# Variants of a minibinder against a pilus assembly protein

The target is a pilus assembly protein from Balneolaceae.

Target sequence: MISTLIDAGPIIALFDKDDQYHHQVMDFMKNFRGRLVSTWAVLTEVSYMLDFNKQTQLDFIDWVGEGGIELFNLEQWQLTKVREIMYRYSDLPSDFADASLLATAEAKNIDSIISLDSDFAVYKLNSGKSLSNLLID

Starting binder sequence: GLEEVKEILKEFIEFSKAMVKAIMKGELDFYYFKTYVTVVYLELRNVYDDMDESGNPADEDDMKIVAAAINIIADIVAMSQEKVIEVYKLVYGN

Here is the predicted structure of the unmutated complex.
């Protein structure tokens, strides 16, 4: 079993049939054989972006609640790491949700991510390596 | 349409049977099944939404069948691992 991060883009694409990446992500998720890990920051972003359809929002919440994603709860002291990440990559369009995923990768020793955002190739872990992007790499 | 739903359900029956058998053997994590069934649910919803958007009155009876399939799959999405295994044993006798 391998644990892999997932950011908001692929989840939005999965649940929104009109997303340009919908079919790509649907096929990927049907064949994915790892445990998906994410954060409350990502869930908040997904819920906000799925606001166009209440049932779709509820389907997403139900999927997570039934174990589709393992939620990692960052502790308050880990905000130091989140701040460091946001400061270090302030020239990129990174946000709090992205930083929360990188902090989670460090805390759980996860080295891969499912993302539609090519900027994850730029973010470096403490090891000096980037997360391996399983969706667009 | 309804033919697309039949294909989705045929695949679901085949894959779900194999997945639950693997879960019972400890060879597959239940989270894979949860994600797979969620994707199937979304596929069925997409077919229903496309039929509804077309507005073709000839599709009315077919849409009821698709809605029933959606409800069945939605119930499976909500099932615990224990319940899924119980249902598998009832259907396949193992």
């Amino acid at each position: 079993m391998i644990s892999t991060l997932i950011d908001a883009g692929p989840i939005i694409a999965l649940f929104d049939k009109d997303d340009q990446y919908h079919h790509q992500v649907m096929d990927f998720m049907k064949n994915f054989r790892g445990r998906l890990v994410s954060t409350w920051a990502v869930l908040t972003e997904v819920s906000y972006m799925l606001d166009f359809n209440k049932q779709t929002q509820l389907d997403f919440i139900d999927w997570v609640g039934e174990g589709g994603i393992e939620l990692f709860n960052l502790e308050q002291w880990q905000l130091t790491k989140v701040r460091e990440i946001m400061y270090r990559y302030s020239d990129l369009p990174s946000d709090f949700a992205d930083a929360s995923l990188l902090a989670t990768a460090e805390a759980k020793n996860i080295d891969s991510i499912i993302s539609l955002d090519s900027d994850f190739a730029v973010y470096k872990l403490n090891s000096g390596k980037s997360l391996s992007n399983l969706l667009i790499d | 349409g309804l033919e697309e739903v039949k294909e989705i359900l045929k695949e679901f029956i085949e894959f779900s049977k194999a997945m639950v058998k693997a879960i019972m053997k400890g060879e597959l994590d239940f989270y894979y099944f949860k994600t797979y069934v969620t994707v199937v649910y979304l596929e069925l919803r997409n077919v229903y939404d496309d039929m509804d958007e077309s507005g073709n009155p000839a599709d009315e009876d077919d849409m009821k069948i698709v809605a029933a399939a959606i409800n069945i799959i939605a119930d499976i999405v909500a099932m615990s691992q224990e319940k899924v295994i119980e249902v598998y044993k009832l259907v396949y006798g193992n």

All structures and binding outcomes here are computed rather than measured.

## 1. Position 45

The swap is leucine in place of Arg45, and the binder's predicted hold on the target is neither tighter nor looser. Arg45, on the binder's second helix, forms a salt bridge with target Asp59, whereas the uncharged leucine only grazes that residue. Binder Glu43 gains packing against target Lys30. The bridge appears dispensable in this setting, and the starting design remains the running best.

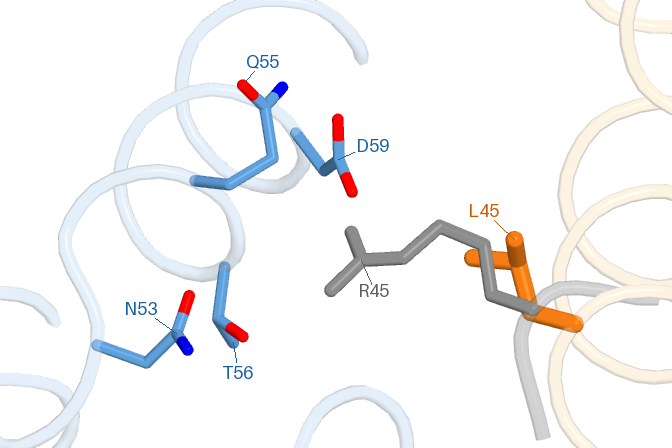
Leucine (orange) in place of binder Arg45 (gray), with target Asn53, Gln55, Thr56 and Asp59 in blue. In every panel, a dashed line is a polar contact in that particular model; the text follows the consensus of the predictions, so the two can differ.

## 2. Position 41

With histidine in place of Tyr41, predicted engagement with the target remains steady. The tyrosine, also on the second helix, lies against target Asp59 and hydrogen-bonds to it. The shorter histidine keeps no consistent contact with the target, and the contacts do not show why this costs so little. The swap is not kept.

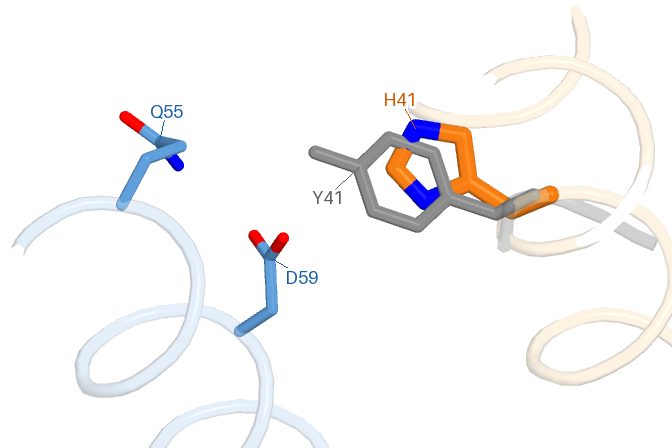
Histidine in place of binder Tyr41, with target Gln55 and Asp59.

## 3. Position 41

Here lysine in place of Tyr41 keeps predicted binding steady. A salt bridge to target Asp59 replaces the tyrosine's hydrogen bond and packing. Elsewhere, binder Thr35 gains packing and a hydrogen bond with target Trp63, and binder Glu43 settles against target Lys30. The exchange seems roughly even, and the running best keeps its tyrosine.

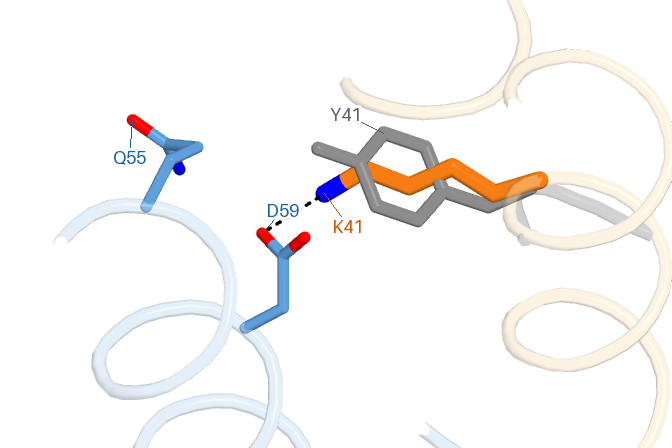
Lysine in place of binder Tyr41, with target Gln55 and Asp59.

## 4. Position 34

The variant with arginine in place of Lys34 is predicted to bind the target about as well as the running best. On the second helix, the lysine rests against target Glu66 and forms a salt bridge with it. Arginine instead hydrogen-bonds to that residue's backbone and lies along both it and target Gly67. These contacts may offset the lost bridge, but the swap is not carried forward.

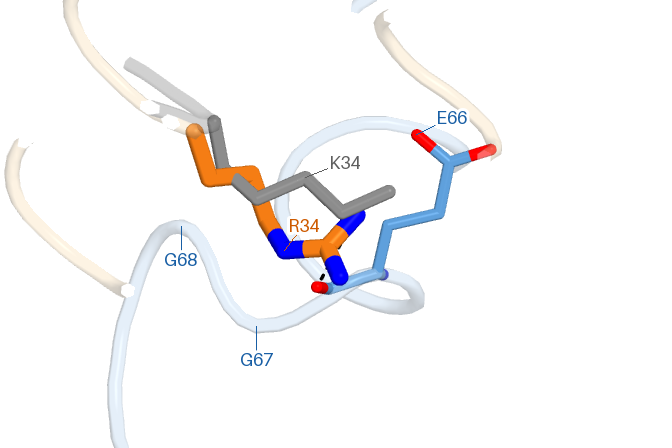
Arginine in place of binder Lys34, with target Glu66, Gly67 and Gly68.

## 5. Positions 39 and 42

The swaps are isoleucine in place of Val39 and tyrosine in place of Leu42, and the predicted hold is far looser. In the running best, these second-helix residues make nonpolar contacts, Val39 with target Met26 and Lys30, and Leu42 with target Leu14 and Phe15. The variant cannot be placed reliably on the target. Larger side chains may crowd this patch, although the step does not separate the swaps. Neither is kept.

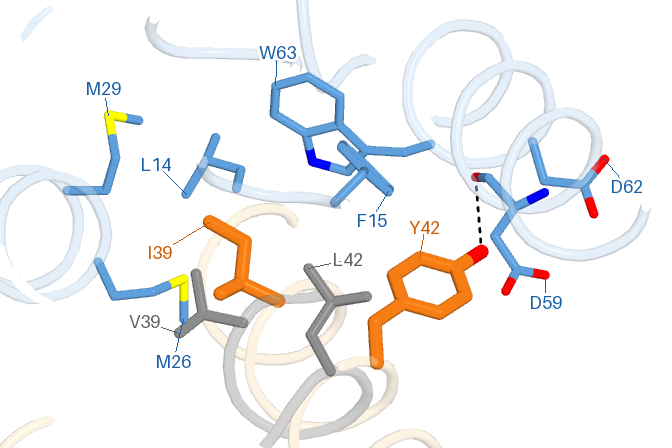
Isoleucine in place of binder Val39 and tyrosine in place of Leu42, with target residues including Leu14, Phe15, Met26, Met29 and Trp63.

## 6. Position 43

With lysine in place of Glu43, predicted engagement fades sharply. The glutamate reaches from the second helix to lie against target Met26 and form a salt bridge with target Lys30. The variant has no dependable binding orientation. Reversing the charge probably turns attraction to target Lys30 into repulsion, and Glu43 stays.

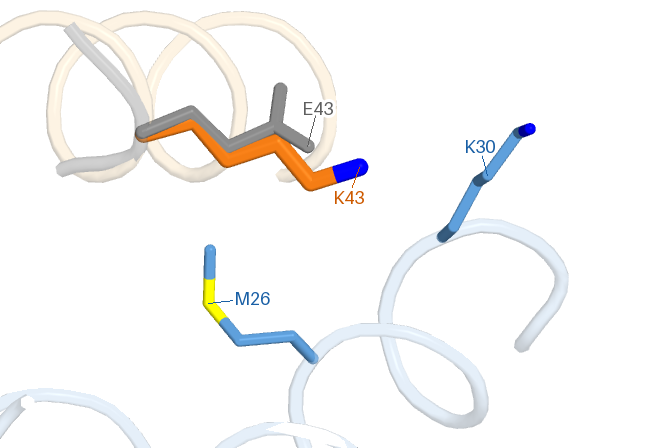
Lysine in place of binder Glu43, with target Met26 and Lys30.

## 7. Positions 36 and 53

Here glutamate in place of Tyr36, together with glutamine in place of Glu53, lowers predicted binding. Both sit on the second helix, where Tyr36 brushes target Lys30 and Glu53 forms a salt bridge with target Lys17. The variant's placement is too uncertain for new contacts to be read. The lost ring, the added charge at 36 or the removed charge at 53 could each contribute. Both swaps are dropped.

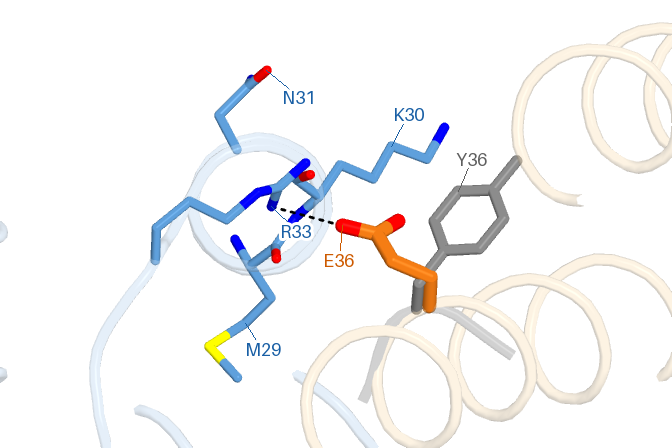
Glutamate in place of binder Tyr36, with target Met29, Lys30, Asn31 and Arg33.

## 8. Position 50

The variant with asparagine in place of Asp50 is expected to bind about as well. The neutral amide gives up this second-helix position's salt bridge with target Lys17, while binder Thr35 gains a hydrogen bond to target Trp63. Binder Glu53 also pairs with that lysine, which may make the aspartate's charge partly redundant. The running best is unchanged.

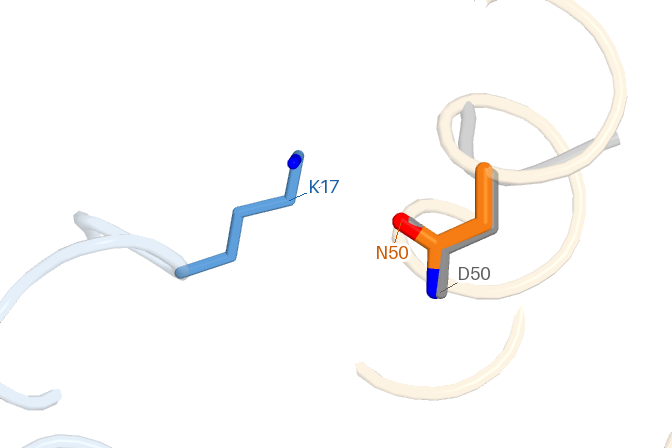
Asparagine in place of binder Asp50, with target Lys17.

## 9. Position 42

The swap is glycine in place of Leu42, and the modelled hold is far looser. Glycine removes the side chain that rests on target Leu14 and Phe15, and no reliable arrangement of the complex emerges. Lost hydrophobic packing is a likely cause, though glycine's flexible backbone may also destabilize the second helix. Leu42 is retained.

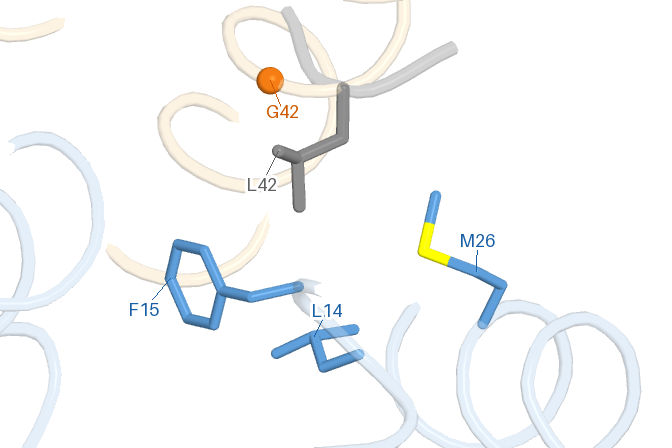
Glycine in place of binder Leu42, with target Leu14, Phe15 and Met26.

## 10. Position 49

With glutamate in place of Asp49, engagement is predicted to remain steady. Either acid at this second-helix position only skims target Lys17, so the extra methylene appears to offer no useful reach. The hydrogen bond from binder Thr35 to target Trp63 appears again. The starting design is still the running best.

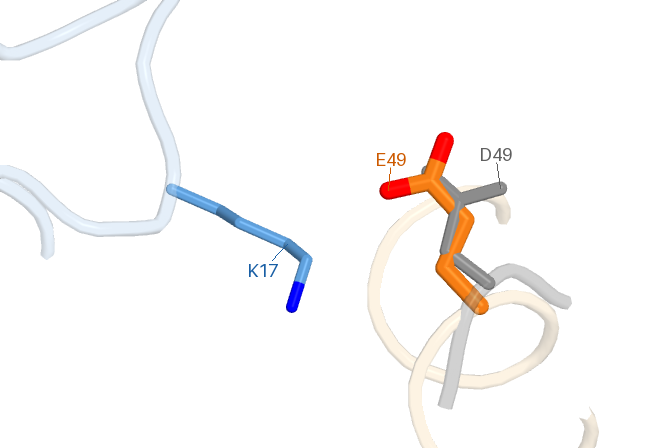
Glutamate in place of binder Asp49, with target Lys17.

## 11. Position 77

Here lysine in place of Val77 greatly raises predicted binding. From the third helix, valine scarcely reaches target Glu66, whereas the long, positive lysine forms a salt bridge with it. Binder Lys34 loses its own bridge to that glutamate, which suggests that position 77 is the better place from which to pair with it.

Binder Thr35 also gains the hydrogen bond to target Trp63, but that bond comes without benefit in steps 3, 8 and 10 and is unlikely to explain the gain alone. This variant becomes the running best.

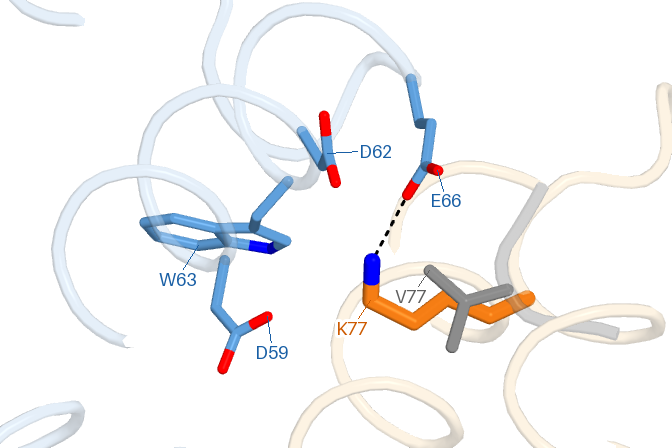
Lysine in place of binder Val77, with target Asp59, Asp62, Trp63 and Glu66.

## 12. Position 32

The variant with arginine in place of Tyr32 is predicted to bind worse. In the running best, this tyrosine near the start of the second helix lies along target Asn31, Phe32 and Arg33 and hydrogen-bonds to the backbone of target Lys30. Arginine bonds to the backbones of target Lys30 and Phe32 and still contacts Phe32 and Arg33.

Binder Lys77 gains packing with target Glu66, while binder Asp49 loses it with target Lys17. A positive charge beside target Arg33 may outweigh the added hydrogen bonding. The swap is dropped.

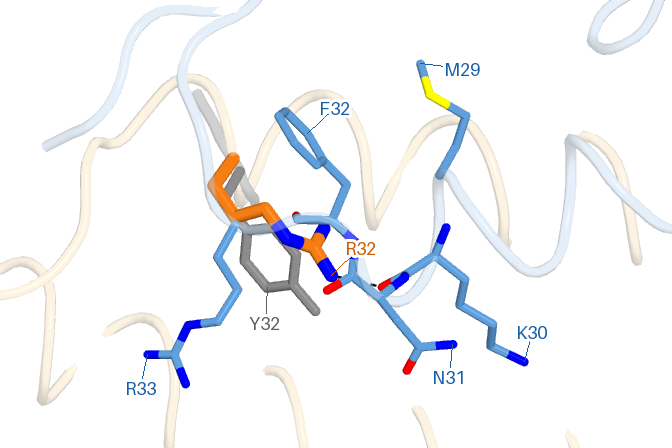
Arginine in place of binder Tyr32, with target Met29, Lys30, Asn31, Phe32 and Arg33.

## 13. Position 41

The swap is lysine in place of Tyr41, now alongside Lys77, and the predicted hold is looser. Lysine again trades the tyrosine's hydrogen bond and packing for a salt bridge to target Asp59, and binder Lys77 gains packing with target Glu66. The contacts do not clearly explain the difference from step 3. Perhaps this acidic stretch has less use for another positive charge once Lys77 is present. Tyr41 stays.

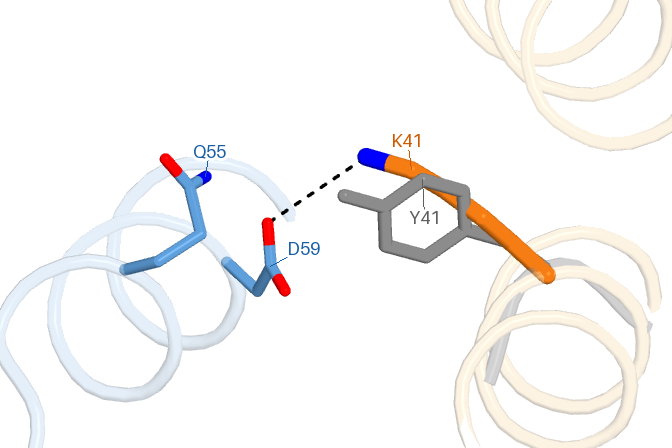
Lysine in place of binder Tyr41, with target Gln55 and Asp59.

## 14. Position 77

With histidine in place of Lys77, computed engagement fades markedly. Histidine rests against target Glu66 but forms no salt bridge. Because it is shorter than lysine and mostly uncharged at neutral pH, the result supports the inference that charge pairing matters here more than simple contact. The running best keeps Lys77.

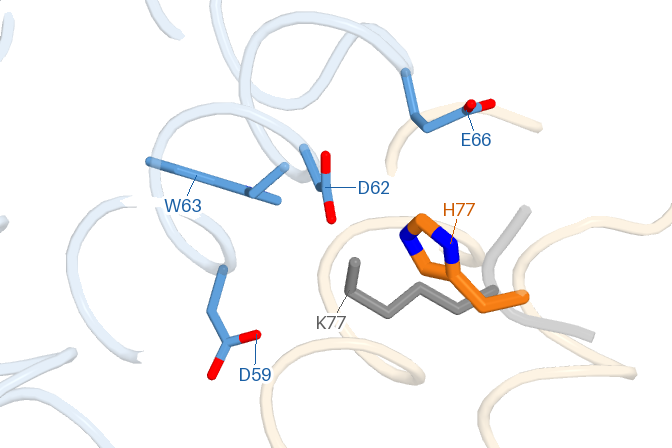
Histidine in place of binder Lys77, with target Asp59, Asp62, Trp63 and Glu66.

## 15. Position 32

Here alanine in place of Tyr32 raises predicted binding. Alanine still touches target Arg33 but gives up the packing with target Asn31 and Phe32 and the backbone hydrogen bond to target Lys30. These losses do not explain the gain. A small, neutral, helix-favoring residue may sit more easily against this target loop than either tyrosine or arginine. Ala32 joins Lys77 in the running best.

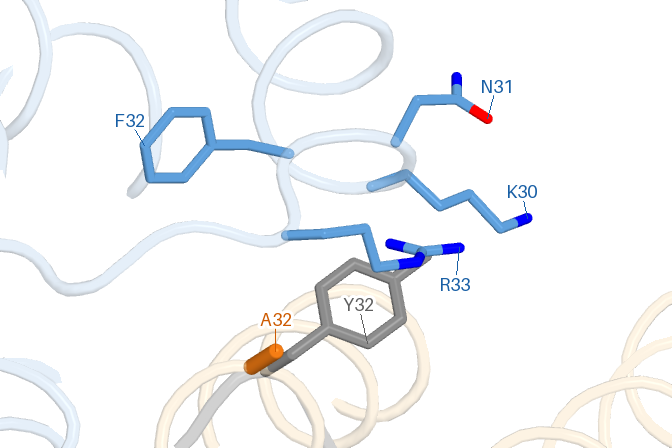
Alanine in place of binder Tyr32, with target Lys30, Asn31, Phe32 and Arg33.

## 16. Positions 31 and 42

The variant with arginine in place of Tyr31 and phenylalanine in place of Leu42 is predicted to bind far worse. Tyr31, early in the second helix, lies against target Arg35 and Gly67, whereas arginine brings a like charge close to Arg35. Phenylalanine keeps the leucine's contacts with target Leu14 and Phe15.

Binder Asp29 gains packing with target Arg35, but binder Thr38 parts from target Phe15, and the hydrogen bonds from binder Thr35 to target Trp63 and binder Tyr41 to target Asp59 disappear. Repulsion, crowding or both may be responsible. Neither swap is kept.

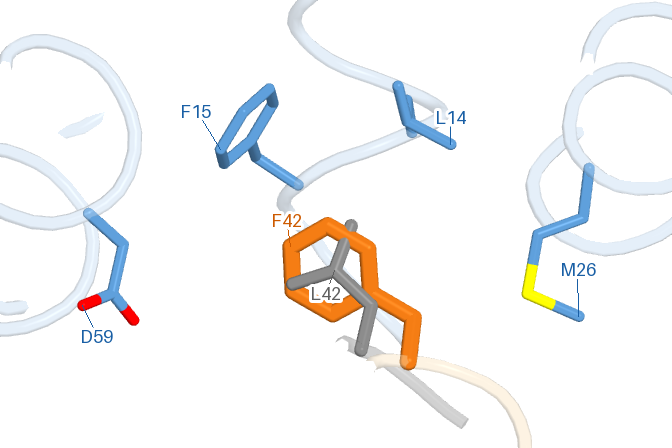
Phenylalanine in place of binder Leu42, with target Leu14, Phe15, Met26 and Asp59.

## 17. Positions 42 and 78

The swaps are tyrosine in place of Leu42 and lysine in place of Ala78, and the predicted hold is far looser. The tyrosine keeps contact with target Phe15 and hydrogen-bonds to target Asp59 but leaves target Leu14. Binder Tyr41 loses its packing and hydrogen bond with Asp59, and binder Thr35 its bond to target Trp63.

On the third helix, both alanine and lysine at 78 only graze target Glu66. The contacts therefore point toward position 42, though its effect is not isolated. Both swaps are dropped.

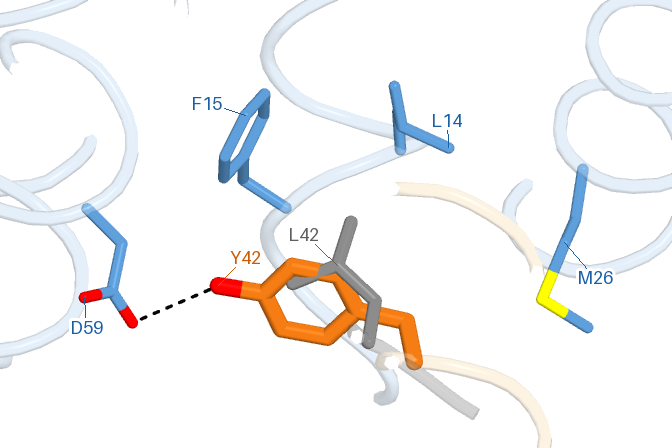
Tyrosine in place of binder Leu42, with target Leu14, Phe15, Met26 and Asp59.

## 18. Positions 31 and 78

With serine in place of Tyr31 and arginine in place of Ala78, predicted engagement intensifies. Where the tyrosine rests on target Arg35 and Gly67, serine only brushes these and target Gly34 and Gly68. Arginine, like alanine, hardly contacts target Glu66, while binder Lys34 gains packing with target Gly67.

Less bulk at 31 may let the helix settle, or added positive charge may suit the nearby acidic surface, but neither swap can be credited alone. Both enter the running best.

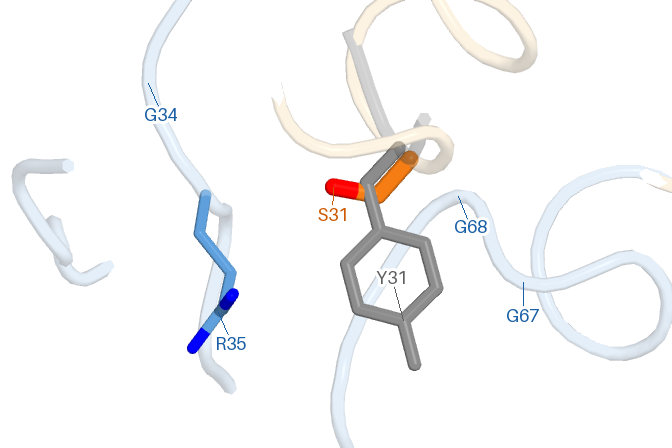
Serine in place of binder Tyr31, with target Gly34, Arg35, Gly67 and Gly68.

## 19. Position 39

Here methionine in place of Val39 greatly lowers predicted binding. In the running best, valine sits against target Met29 and Lys30, and methionine additionally reaches target Leu14 and Met26. New packing also joins binder Phe15 to target Lys30, binder Lys34 to target Gly68 and binder Leu42 to target Asp59.

However, binder Met19 parts from target Arg33 and binder Tyr36 from target Lys30, and binder Tyr41 loses its hydrogen bond to target Asp59. The longer side chain may push the interface into a poorer fit despite its added contacts. Val39 stays.

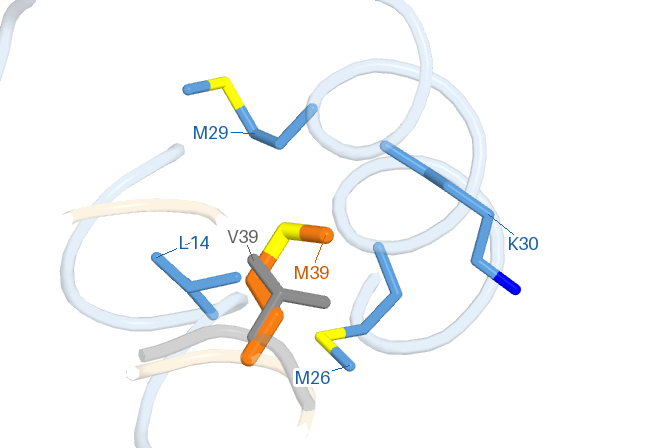
Methionine in place of binder Val39, with target Leu14, Met26, Met29 and Lys30.

## The final design

The overall best is the variant from step 18, which carries Ser31, Ala32, Lys77 and Arg78. It is predicted to bind far better than the starting design, and its interface is modelled with confidence.

Final binder sequence: GLEEVKEILKEFIEFSKAMVKAIMKGELDFSAFKTYVTVVYLELRNVYDDMDESGNPADEDDMKIVAAAINIIADIKRMSQEKVIEVYKLVYGN

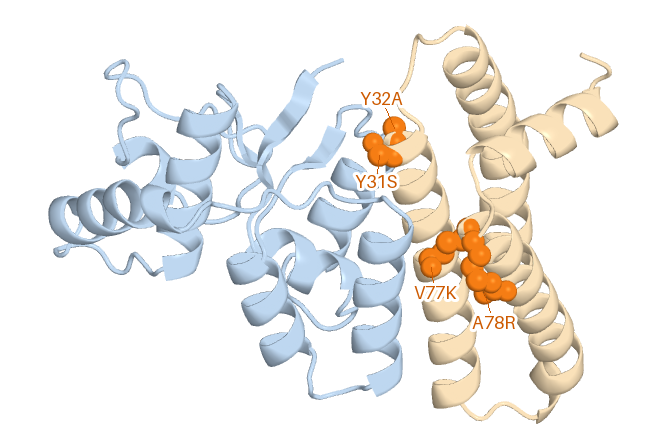
The whole final complex, with the target in pale blue, the binder in pale orange and the side chains that differ from the start as orange spheres.

## What the predictions favor for this target

At the center of the binder's second helix, the predictions favor aliphatic side chains of moderate size: Leu42 against target Leu14 and Phe15, and Val39 against target Met29 and Lys30. Glycine at 42 and methionine at 39 are best avoided. Aromatic residues at 42 also fare badly, although they are tested only alongside other swaps. Binder Thr35 and Thr38 contact target Trp63 but are never varied.

Around this center, the predictions favor complementary charges, above all an acid at binder position 43 for target Lys30 and a long, positive side chain at 77 for target Glu66. The salt bridges from binder Lys34, Arg45 and Asp50 each appear dispensable in the starting design. At position 41, facing target Asp59, tyrosine is preferred to lysine once Lys77 is present.

Near the start of the second helix, the predictions favor small, neutral residues: alanine at 32 and, at least together with Arg78, serine at 31. They argue against arginine at 32 and possibly at 31, where it faces the target's own Arg33 and Arg35, respectively.